A phenylalanine on one strand of the target, the HERC1 protein from unclassified Symbiodinium, lies among residues from both chains of an antibody Fv binder.

Target sequence: MSMPVWCDKDLTIGARGTYRLNSDGTVVRDSEPSGDEDLHLKDDGTGLEEDPVKTTSIRHEGTWQALEEEGKVSVNFRTTIRTKSDGQTVSEGTNMFETLQWRGDAFED

Starting binder: VH: EVQLVESGGGLVKPGGSLKLSCAASGFTVGYRFMSWVRQTPEKRLEWVAMIFPLEDEAYYPDSVKGRFTISRDNAKNTLYLQMSSLRSEDTAMYYCARLYDENALEYWGQGTLVTVSS VL: DIQMTQSPASQSASLGESVTITCLASQTIDDYLAWYQQKPGKSPQLLIYAASNLADGVPSRFSGSGSGTKFSFKISSLQAEDFVSYYCQQTFSTPFTFGGGTKLEIK

Backbone model:
């Protein structure tokens, strides 16, 4: 039984990070922080302020499925895990959807 | 050519139910992320449902969760929105839409009007 | 949920001028931002996806920029058909929230 050549490998797809699409249907994306993730809207709505404890790494976890007739993979990242500069991690539920187009053994953004 | 045509809107009393349909042509609805979006009389746009390709997994905002159900019939190439326990604030033009790259809504139907009023 | 603050809510301008509309996200949405145009009585129409990419058939006088939390949409050399409504939408995570809209009116 053959698996798609892109399964169980670290793949860089566009500028968004390093993807790993596992043969069990799970997916991970590791991304470099840009600093924007430490900004939030002030409670009074008057603008943005910066979190004092900075994010040092970002991991998204979720599931994928192949849309073989379309030549695409659909991804739902259900959990975002941020590691902070004080060593703590913050995990929150999210639903970030992506559609990845593959061509041969590679993905296009 | 991609087309989306909504139907099933109408006048309904609070607490009532209504089922909207979206007939699709030019693509297979089961292979795409599909959404329902509504526009209120104040012209605010609100996303209200999304369904996964191939699976019946669906997502909703809290404002409609538990009251609205998105579904599809792949044999008829049709998307549905079952609405129940309707409230006056559900009054809106309801659009179905197909998701595109970065989840943008590339194709929209013309909409079907739902009015919830005594 | 990610709040999208779109400004201004309305804008007056003359033919041939340029206008800029902004959207501010309550947290980073990377470049997952779309811009839509809506003419009266019509459904919205996609203009820009992924913050800066023009959808097919959209005139080059429309442009978008930004990433993270602050996004701009610009119309250069306004034409009569451009005096309609515009919306941003974050497409980063559900619920996919919209900005409150901008109505562009001819002076």
């Amino acid at each position: 039984m053959s698996m798609p050549v892109w399964c169980d490998k670290d793949l860089t797809i566009g500028a968004r990070g390093t993807y790993r699409l596992n043969s069990d249907g799970t997916v991970v994306r590791d991304s470099e922080p840009s600093g924007d993730e430490d900004l939030h809207l002030k409670d009074d709505g008057t603008g943005l302020e910066e979190d004092p404890v900075k994010t040092t790494s970002i991991r998204h976890e979720g599931t994928w499925q192949a849309l073989e007739e379309e030549g695409k993979v659909s991804v739902n990242f259900r959990t975002t895990i941020r590691t902070k500069s004080d060593g703590q991690t913050v995990s929150e539920g999210t639903n970030m959807f992506e559609t990845l187009q593959w061509r041969g053994d590679a993905f296009e953004d | 050519e991609v087309q989306l045509v909504e139907s099933g809107g109408g006048l309904v009393k609070p607490g009532g139910s209504l089922k909207l349909s979206c007939a699709a042509s030019g693509f297979t609805v089961g292979y795409r992320f599909m959404s329902w979006v509504r526009q209120t009389p104040e012209k605010r746009l609100e996303w209200v449902a999304m369904i996964f390709p191939l699976e019946d997994e669906a997502y909703y905002p809290d404002s409609v969760k538990g009251r609205f159900t998105i579904s599809r019939d792949n044999a008829k190439n049709t998307l549905y929105l079952q609405m129940s326990s309707l409230r006056s604030e559900d009054t809106a033009m309801y659009y179905c839409a197909r998701l595109y790259d970065e989840n943008a809504l590339e194709y929209w139907g013309q909409g079907t009007l739902v009015t919830v009023s005594s | 949920d990610i709040q999208m603050t779109q400004s201004p809510a309305s804008q007056s301008a003359s033919l041939g001028e340029s206008v800029t509309i902004t959207c501010l996200a309550s947290q980073t949405i990377d470049d997952y931002l779309a811009w839509y145009q809506q003419k009266p009585g019509k459904s919205p129409q996609l203009l820009i996806y992924a913050a800066s990419n023009l959808a097919d058939g959209v005139p080059s006088r429309f442009s978008g920029s930004g990433s993270g939390t602050k996004f701009s949409f610009k119309i250069s050399s306004l034409q009569a058909e451009d005096f309609v409504s515009y919306y941003c939408q974050q497409t980063f995570s559900t619920p996919f929230t919209f900005g409150g809209g901008t109505k562009l009116e001819i002076k």

All structures and binding effects described here are computed, and none is measured. The prefixes H: and L: mark the binder's heavy and light chains, each numbered sequentially, and unprefixed residues belong to the target. That phenylalanine is Phe97, and the starting binder serves as the first lead.

In round 1, H:p.Pro53Ser/L:p.Phe92Trp/L:p.Phe96Met appears to leave the modelled binder far worse at binding the target. In the current lead, H:Pro53 of CDR-H2 rests against Leu67 and hydrogen-bonds to Gln65 through its backbone, while L:Phe92 and L:Phe96 of CDR-L3 meet Met96 and Phe97, respectively. The variant cannot be placed reliably, so disrupted hydrophobic packing is only an inference. The substitutions are dropped.

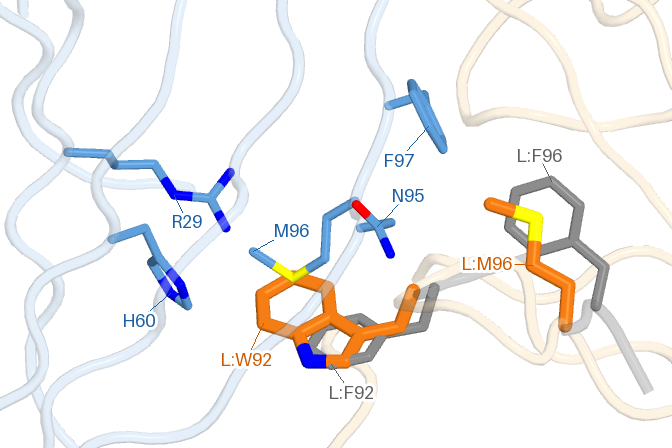
L:p.Phe92Trp/L:p.Phe96Met is shown near Met96 and Phe97, with old side chains gray, new ones orange and target residues blue. Here and below, any dashes link polar atoms that lie close in one sampled model; only those that persist from model to model count as bonds in the text.

If we introduce H:p.Glu57Tyr/L:p.Phe92Trp in round 2, the prediction is looser binding. Tyrosine cannot reproduce the salt bridge from H:Glu57 to Arg78, and tryptophan may be too bulky beside Met96. Without a dependable structure or separate tests, neither can take the blame, and the current lead stands.

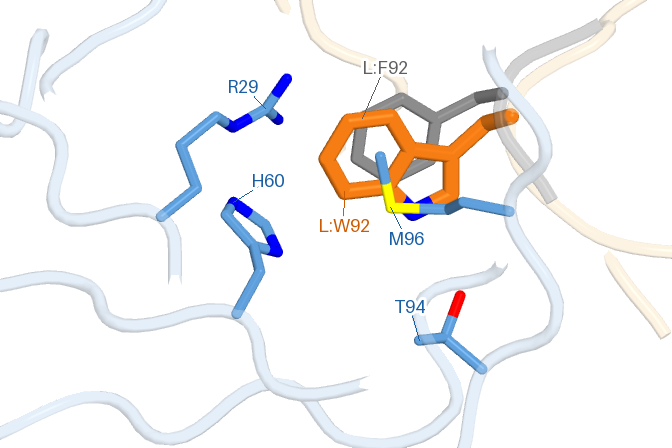
L:p.Phe92Trp is shown with Arg29, His60, Thr94 and Met96.

Under H:p.Tyr59Arg/L:p.Asp31Glu/L:p.Tyr32Val in round 3, predicted affinity goes down sharply. In the current lead, H:Tyr59 hydrogen-bonds to Asn76, Arg78 and Asn95 and lies against Phe97. In CDR-L1, L:Asp31 pairs with Arg16, and L:Tyr32 contacts Arg16 and Glu98. The rejected variant's binding mode is uncertain, but removing both rings and bringing a positive charge near Arg78 are plausible costs.

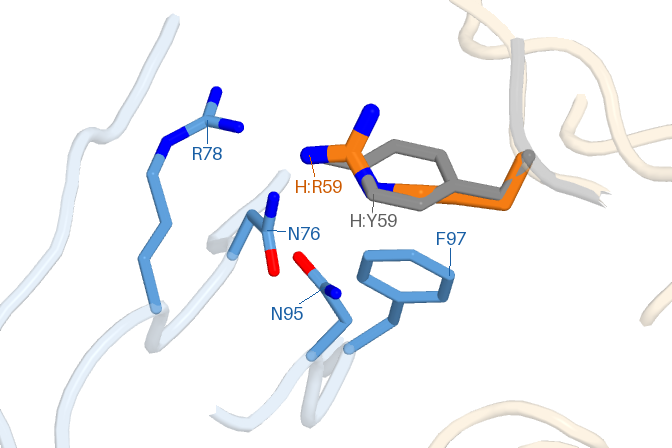
H:p.Tyr59Arg is overlaid on the earlier pose beside Asn76, Arg78, Asn95 and Phe97.

In round 4, H:p.Phe33Tyr leaves the binder no better or worse at binding in this model. Either ring at this CDR-H1 position sits against Ser74 and Phe97, suggesting that the hydroxyl fits but adds little here. The current lead is unchanged.

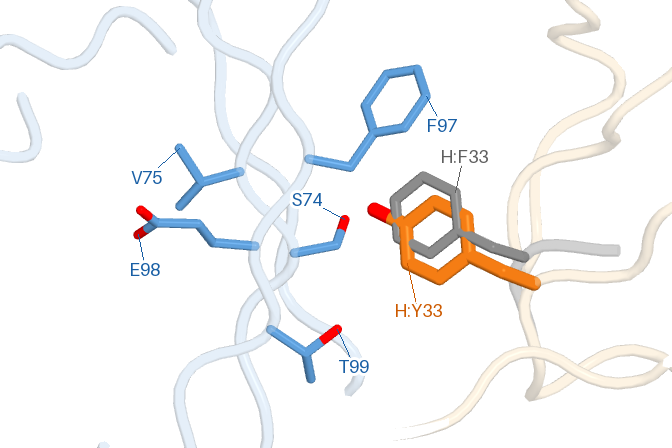
H:p.Phe33Tyr is shown with Ser74, Phe97 and Thr99.

With L:p.Ser93Gly in round 5, we expect looser binding. L:Ser93 in CDR-L3 only grazes Thr94, Asn95 and Met96, and the variant has no trustworthy placement, so contacts explain little. Glycine may make the loop too flexible, and it is not kept.

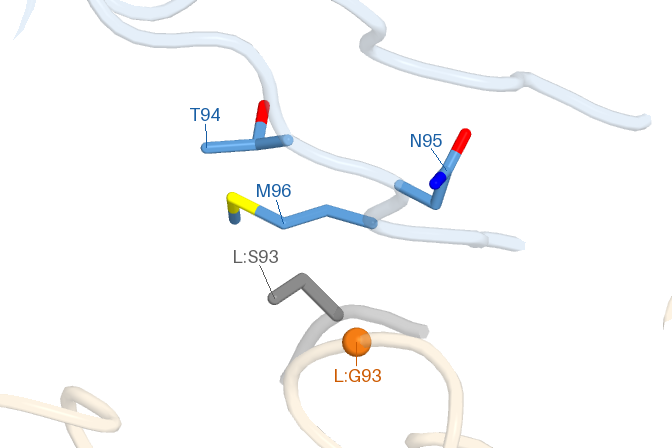
L:p.Ser93Gly is shown with Thr94, Asn95 and Met96.

Under L:p.Ser93Gln in round 6, computed affinity goes up. Glutamine settles against Thr94, which serine hardly reaches, so its extra length probably improves the fit. This variant becomes the current lead.

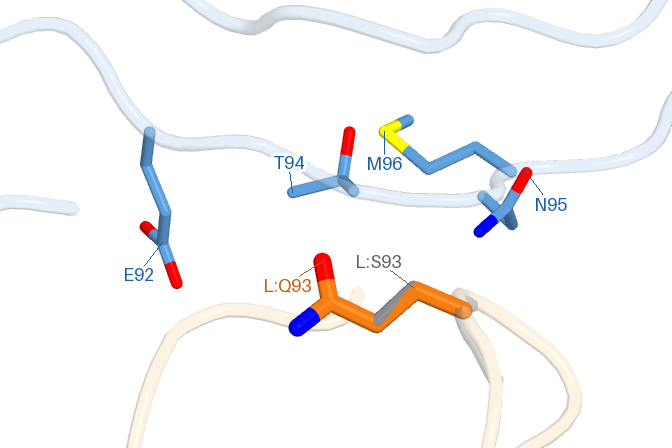
L:p.Ser93Gln is shown with Glu92, Thr94, Asn95 and Met96.

In round 7, H:p.Phe33Thr/H:p.Phe52Ile/L:p.Thr94Ile appears to make the modelled binder worse at binding. H:Thr33 loses the ring's contacts with Ser74 and Phe97, and H:Ile52 keeps Phe97 but loses Asn76. L:Ile94 preserves the backbone hydrogen bond to Asn95 and the packing against Asn95 and Phe97. Reduced aromatic coverage is a likely cause, though no substitution is isolated, and all are discarded.

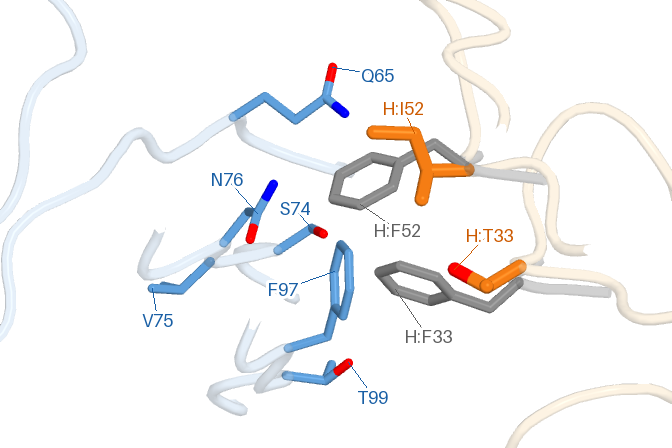
H:p.Phe33Thr/H:p.Phe52Ile is shown near Ser74, Asn76 and Phe97.

If we introduce L:p.Thr28Ser in round 8, predicted binding loosens. Both residues lie against the target loop at Asp36 and Glu37, so the contacts do not explain the loss. Threonine, whose methyl group may help shape CDR-L1, stays.

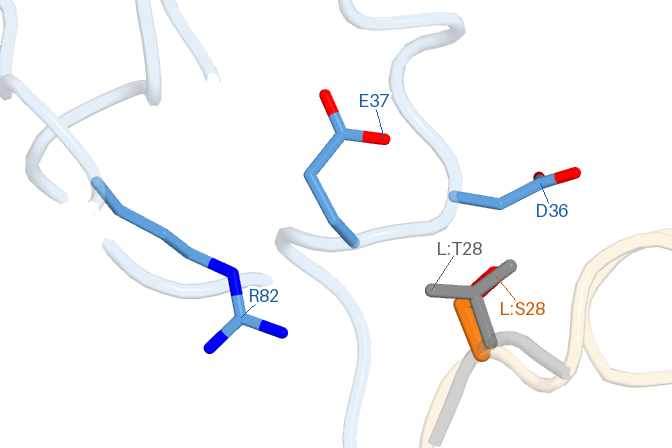
L:p.Thr28Ser is shown with Asp36, Glu37 and Arg82.

Under H:p.Tyr31Leu in round 9, modelled affinity goes down. Leucine in CDR-H1 still touches Glu69 but cannot form tyrosine's hydrogen bond to it, and the framework residue L:Thr69 parts from Leu48. Either loss may contribute, and tyrosine is retained.

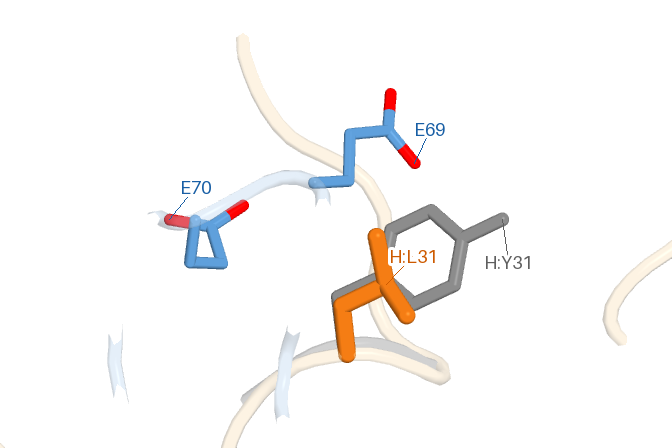
H:p.Tyr31Leu is shown with Glu69 and Glu70.

In round 10, H:p.Phe52Lys/H:p.Tyr59Asn/H:p.Asn103Asp is predicted to leave the binder far worse at binding. The original residues all press against Phe97, with H:Tyr59 also hydrogen-bonding to Asn76 and H:Asn103 of CDR-H3 to the Phe97 backbone. No reliable complex emerges, but charged and small polar groups probably make poor neighbours for that ring. The current lead remains.

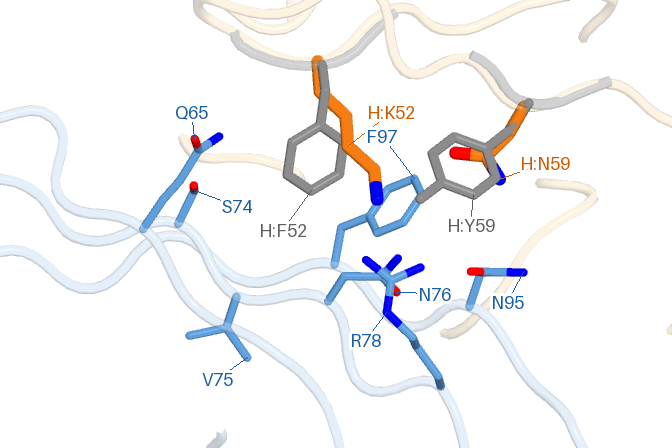
H:p.Phe52Lys/H:p.Tyr59Asn is overlaid on the earlier pose near Asn76, Asn95 and Phe97.

With H:p.Phe33Pro in round 11, we expect much looser binding. Proline removes the aromatic surface facing Ser74 and Phe97 and may distort CDR-H1, although the variant's geometry is unresolved. It is rejected.

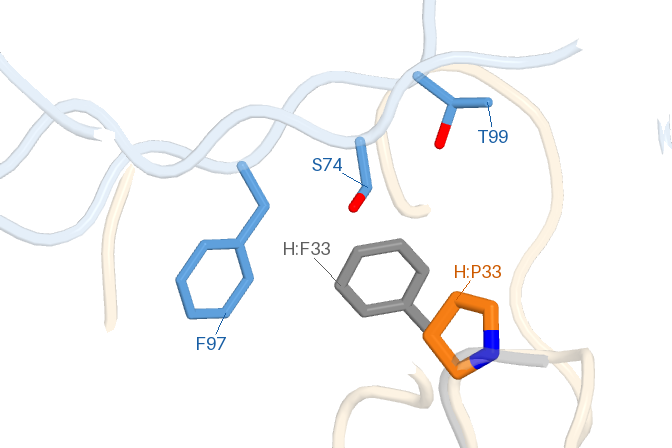
H:p.Phe33Pro is overlaid on the earlier pose beside Ser74, Phe97 and Thr99.

Under H:p.Phe33Tyr/L:p.Asp30Glu in round 12, predicted affinity goes up. H:Tyr33 stays against Phe97 and now hydrogen-bonds to Ser74. In CDR-L1, L:Asp30 has no stable target contact, whereas the longer L:Glu30 forms a salt bridge with Arg29. Because tyrosine alone is neutral in round 4, on an earlier lead, the gain probably depends on glutamate or on the combination. Both enter the current lead.

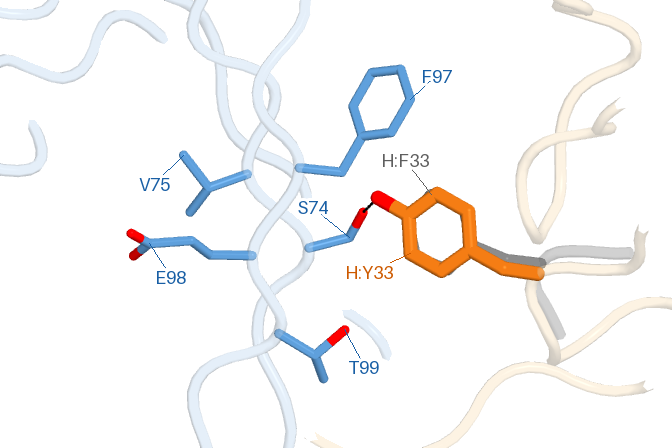
H:p.Phe33Tyr is shown with Ser74, Val75 and Phe97.

In round 13, H:p.Glu55Pro/H:p.Tyr100Asn/L:p.Thr91Val appears to leave the modelled binder better at binding. H:Pro55, like the glutamate it replaces, only brushes Gln65, and the other positions make no lasting target contact before or after. Elsewhere, H:Leu54 gains a backbone hydrogen bond to Gln65 and H:Asp101 gains packing and a salt bridge with Lys72, while H:Phe52 loses Asn76 and L:Phe96 loses Phe97. The benefit may arise indirectly through loop shape and cannot be assigned to one substitution. All are carried forward.

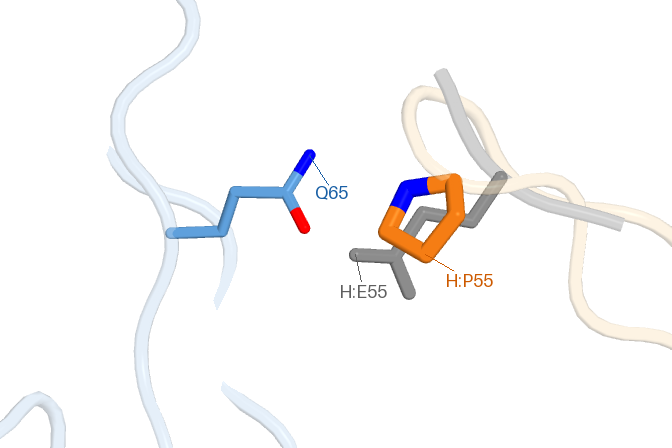
H:p.Glu55Pro is shown with Gln65.

If we introduce H:p.Tyr31Lys/H:p.Asp101Leu/L:p.Gln93Gly in round 14, computed binding loosens. H:Lys31 meets Glu68 and Glu69, where tyrosine by now only skims Glu70. However, H:Leu101 keeps Thr99 while losing Lys72, and L:Gly93 gives up glutamine's packing, now against Met96. The CDR-H2 backbone hydrogen bonds to Gln65 and the packing of L:Thr94 against Asn95 also disappear. These losses seem to outweigh the gain, and the current lead stands.

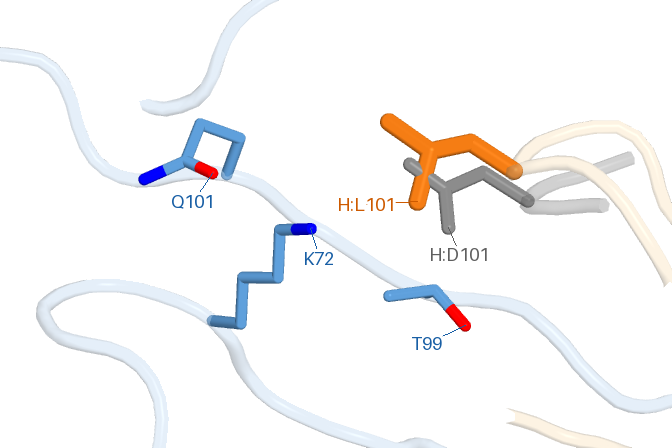
H:p.Asp101Leu is shown with Lys72, Thr99 and Gln101.

Under L:p.Phe92Met in round 15, predicted affinity holds steady. Methionine maintains the contact with Met96 and adds a backbone hydrogen bond with Phe97, without evident net benefit. A ring seems dispensable here, but the substitution is not adopted.

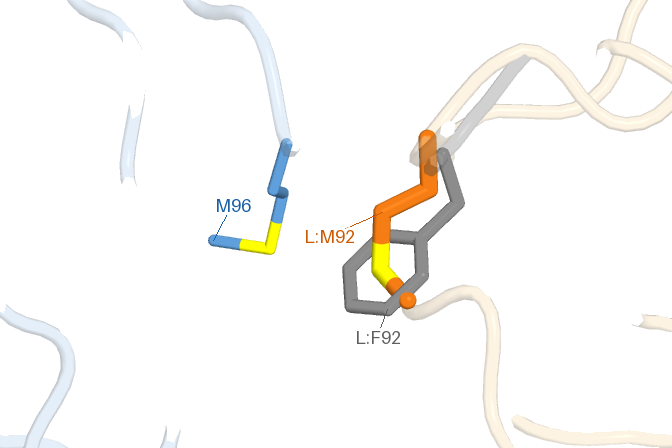
L:p.Phe92Met is shown with Met96.

In round 16, H:p.Asp101Asn leaves the binder no better or worse at binding in this model. This CDR-H3 residue still lies against Thr99 and trades its salt bridge with Lys72 for a hydrogen bond, while L:Thr69 gains contact with Leu39. A neutral polar partner may suffice for Lys72. The current lead keeps aspartate.

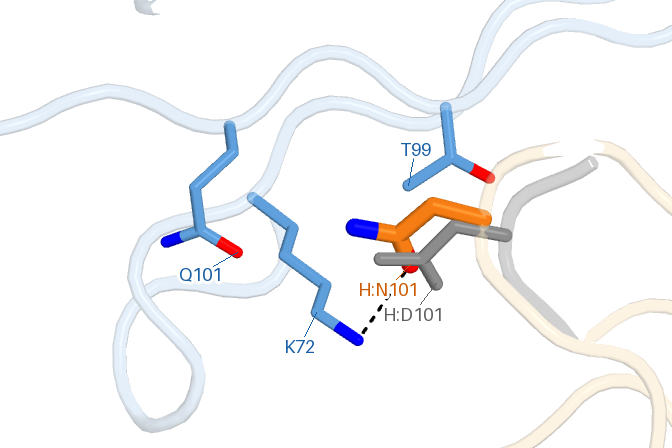
H:p.Asp101Asn is shown with Lys72, Thr99 and Gln101.

The best design overall is the lead from round 13, carrying H:p.Phe33Tyr/H:p.Glu55Pro/H:p.Tyr100Asn/L:p.Asp30Glu/L:p.Thr91Val/L:p.Ser93Gln. It is predicted to bind far better than the starting binder, with a confidently modelled interface.

Final binder: VH: EVQLVESGGGLVKPGGSLKLSCAASGFTVGYRYMSWVRQTPEKRLEWVAMIFPLPDEAYYPDSVKGRFTISRDNAKNTLYLQMSSLRSEDTAMYYCARLNDENALEYWGQGTLVTVSS VL: DIQMTQSPASQSASLGESVTITCLASQTIEDYLAWYQQKPGKSPQLLIYAASNLADGVPSRFSGSGSGTKFSFKISSLQAEDFVSYYCQQVFQTPFTFGGGTKLEIK

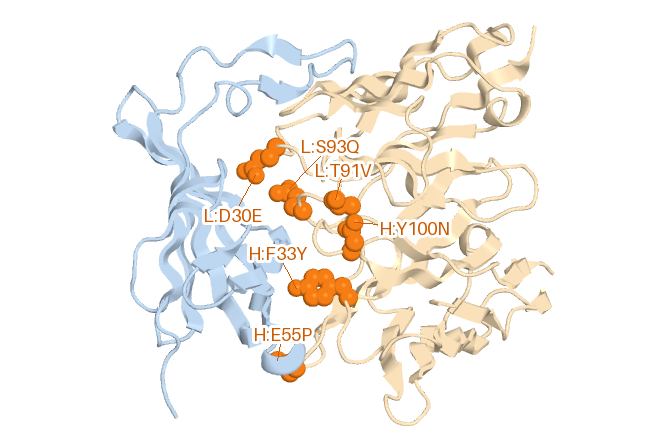
The whole final complex is shown with the target pale blue, the binder pale orange and side chains that differ from the start as orange spheres.

The predictions favor a binder that surrounds Phe97 with aromatic and hydrophobic side chains, namely H:Tyr33, H:Met50, H:Phe52 and H:Tyr59, while H:Asn103 and L:Thr94 hydrogen-bond to the nearby target backbone. Beside Met96, they favor L:Gln93 and accept either L:Phe92 or L:Met92. Around this core, acidic residues meet the target's basic ones: H:Glu57 with Arg78, H:Glu102 with Arg16, L:Glu30 with Arg29, and H:Asp101 with Lys72, where asparagine also serves. They also favor keeping H:Tyr31, L:Thr28, L:Tyr32 and the CDR-H2 backbone contact with Gln65. The changes to avoid are proline in place of H:Tyr33, glycine in place of L:Gln93 and, judging from combined substitutions, small or charged replacements for the rings around Phe97.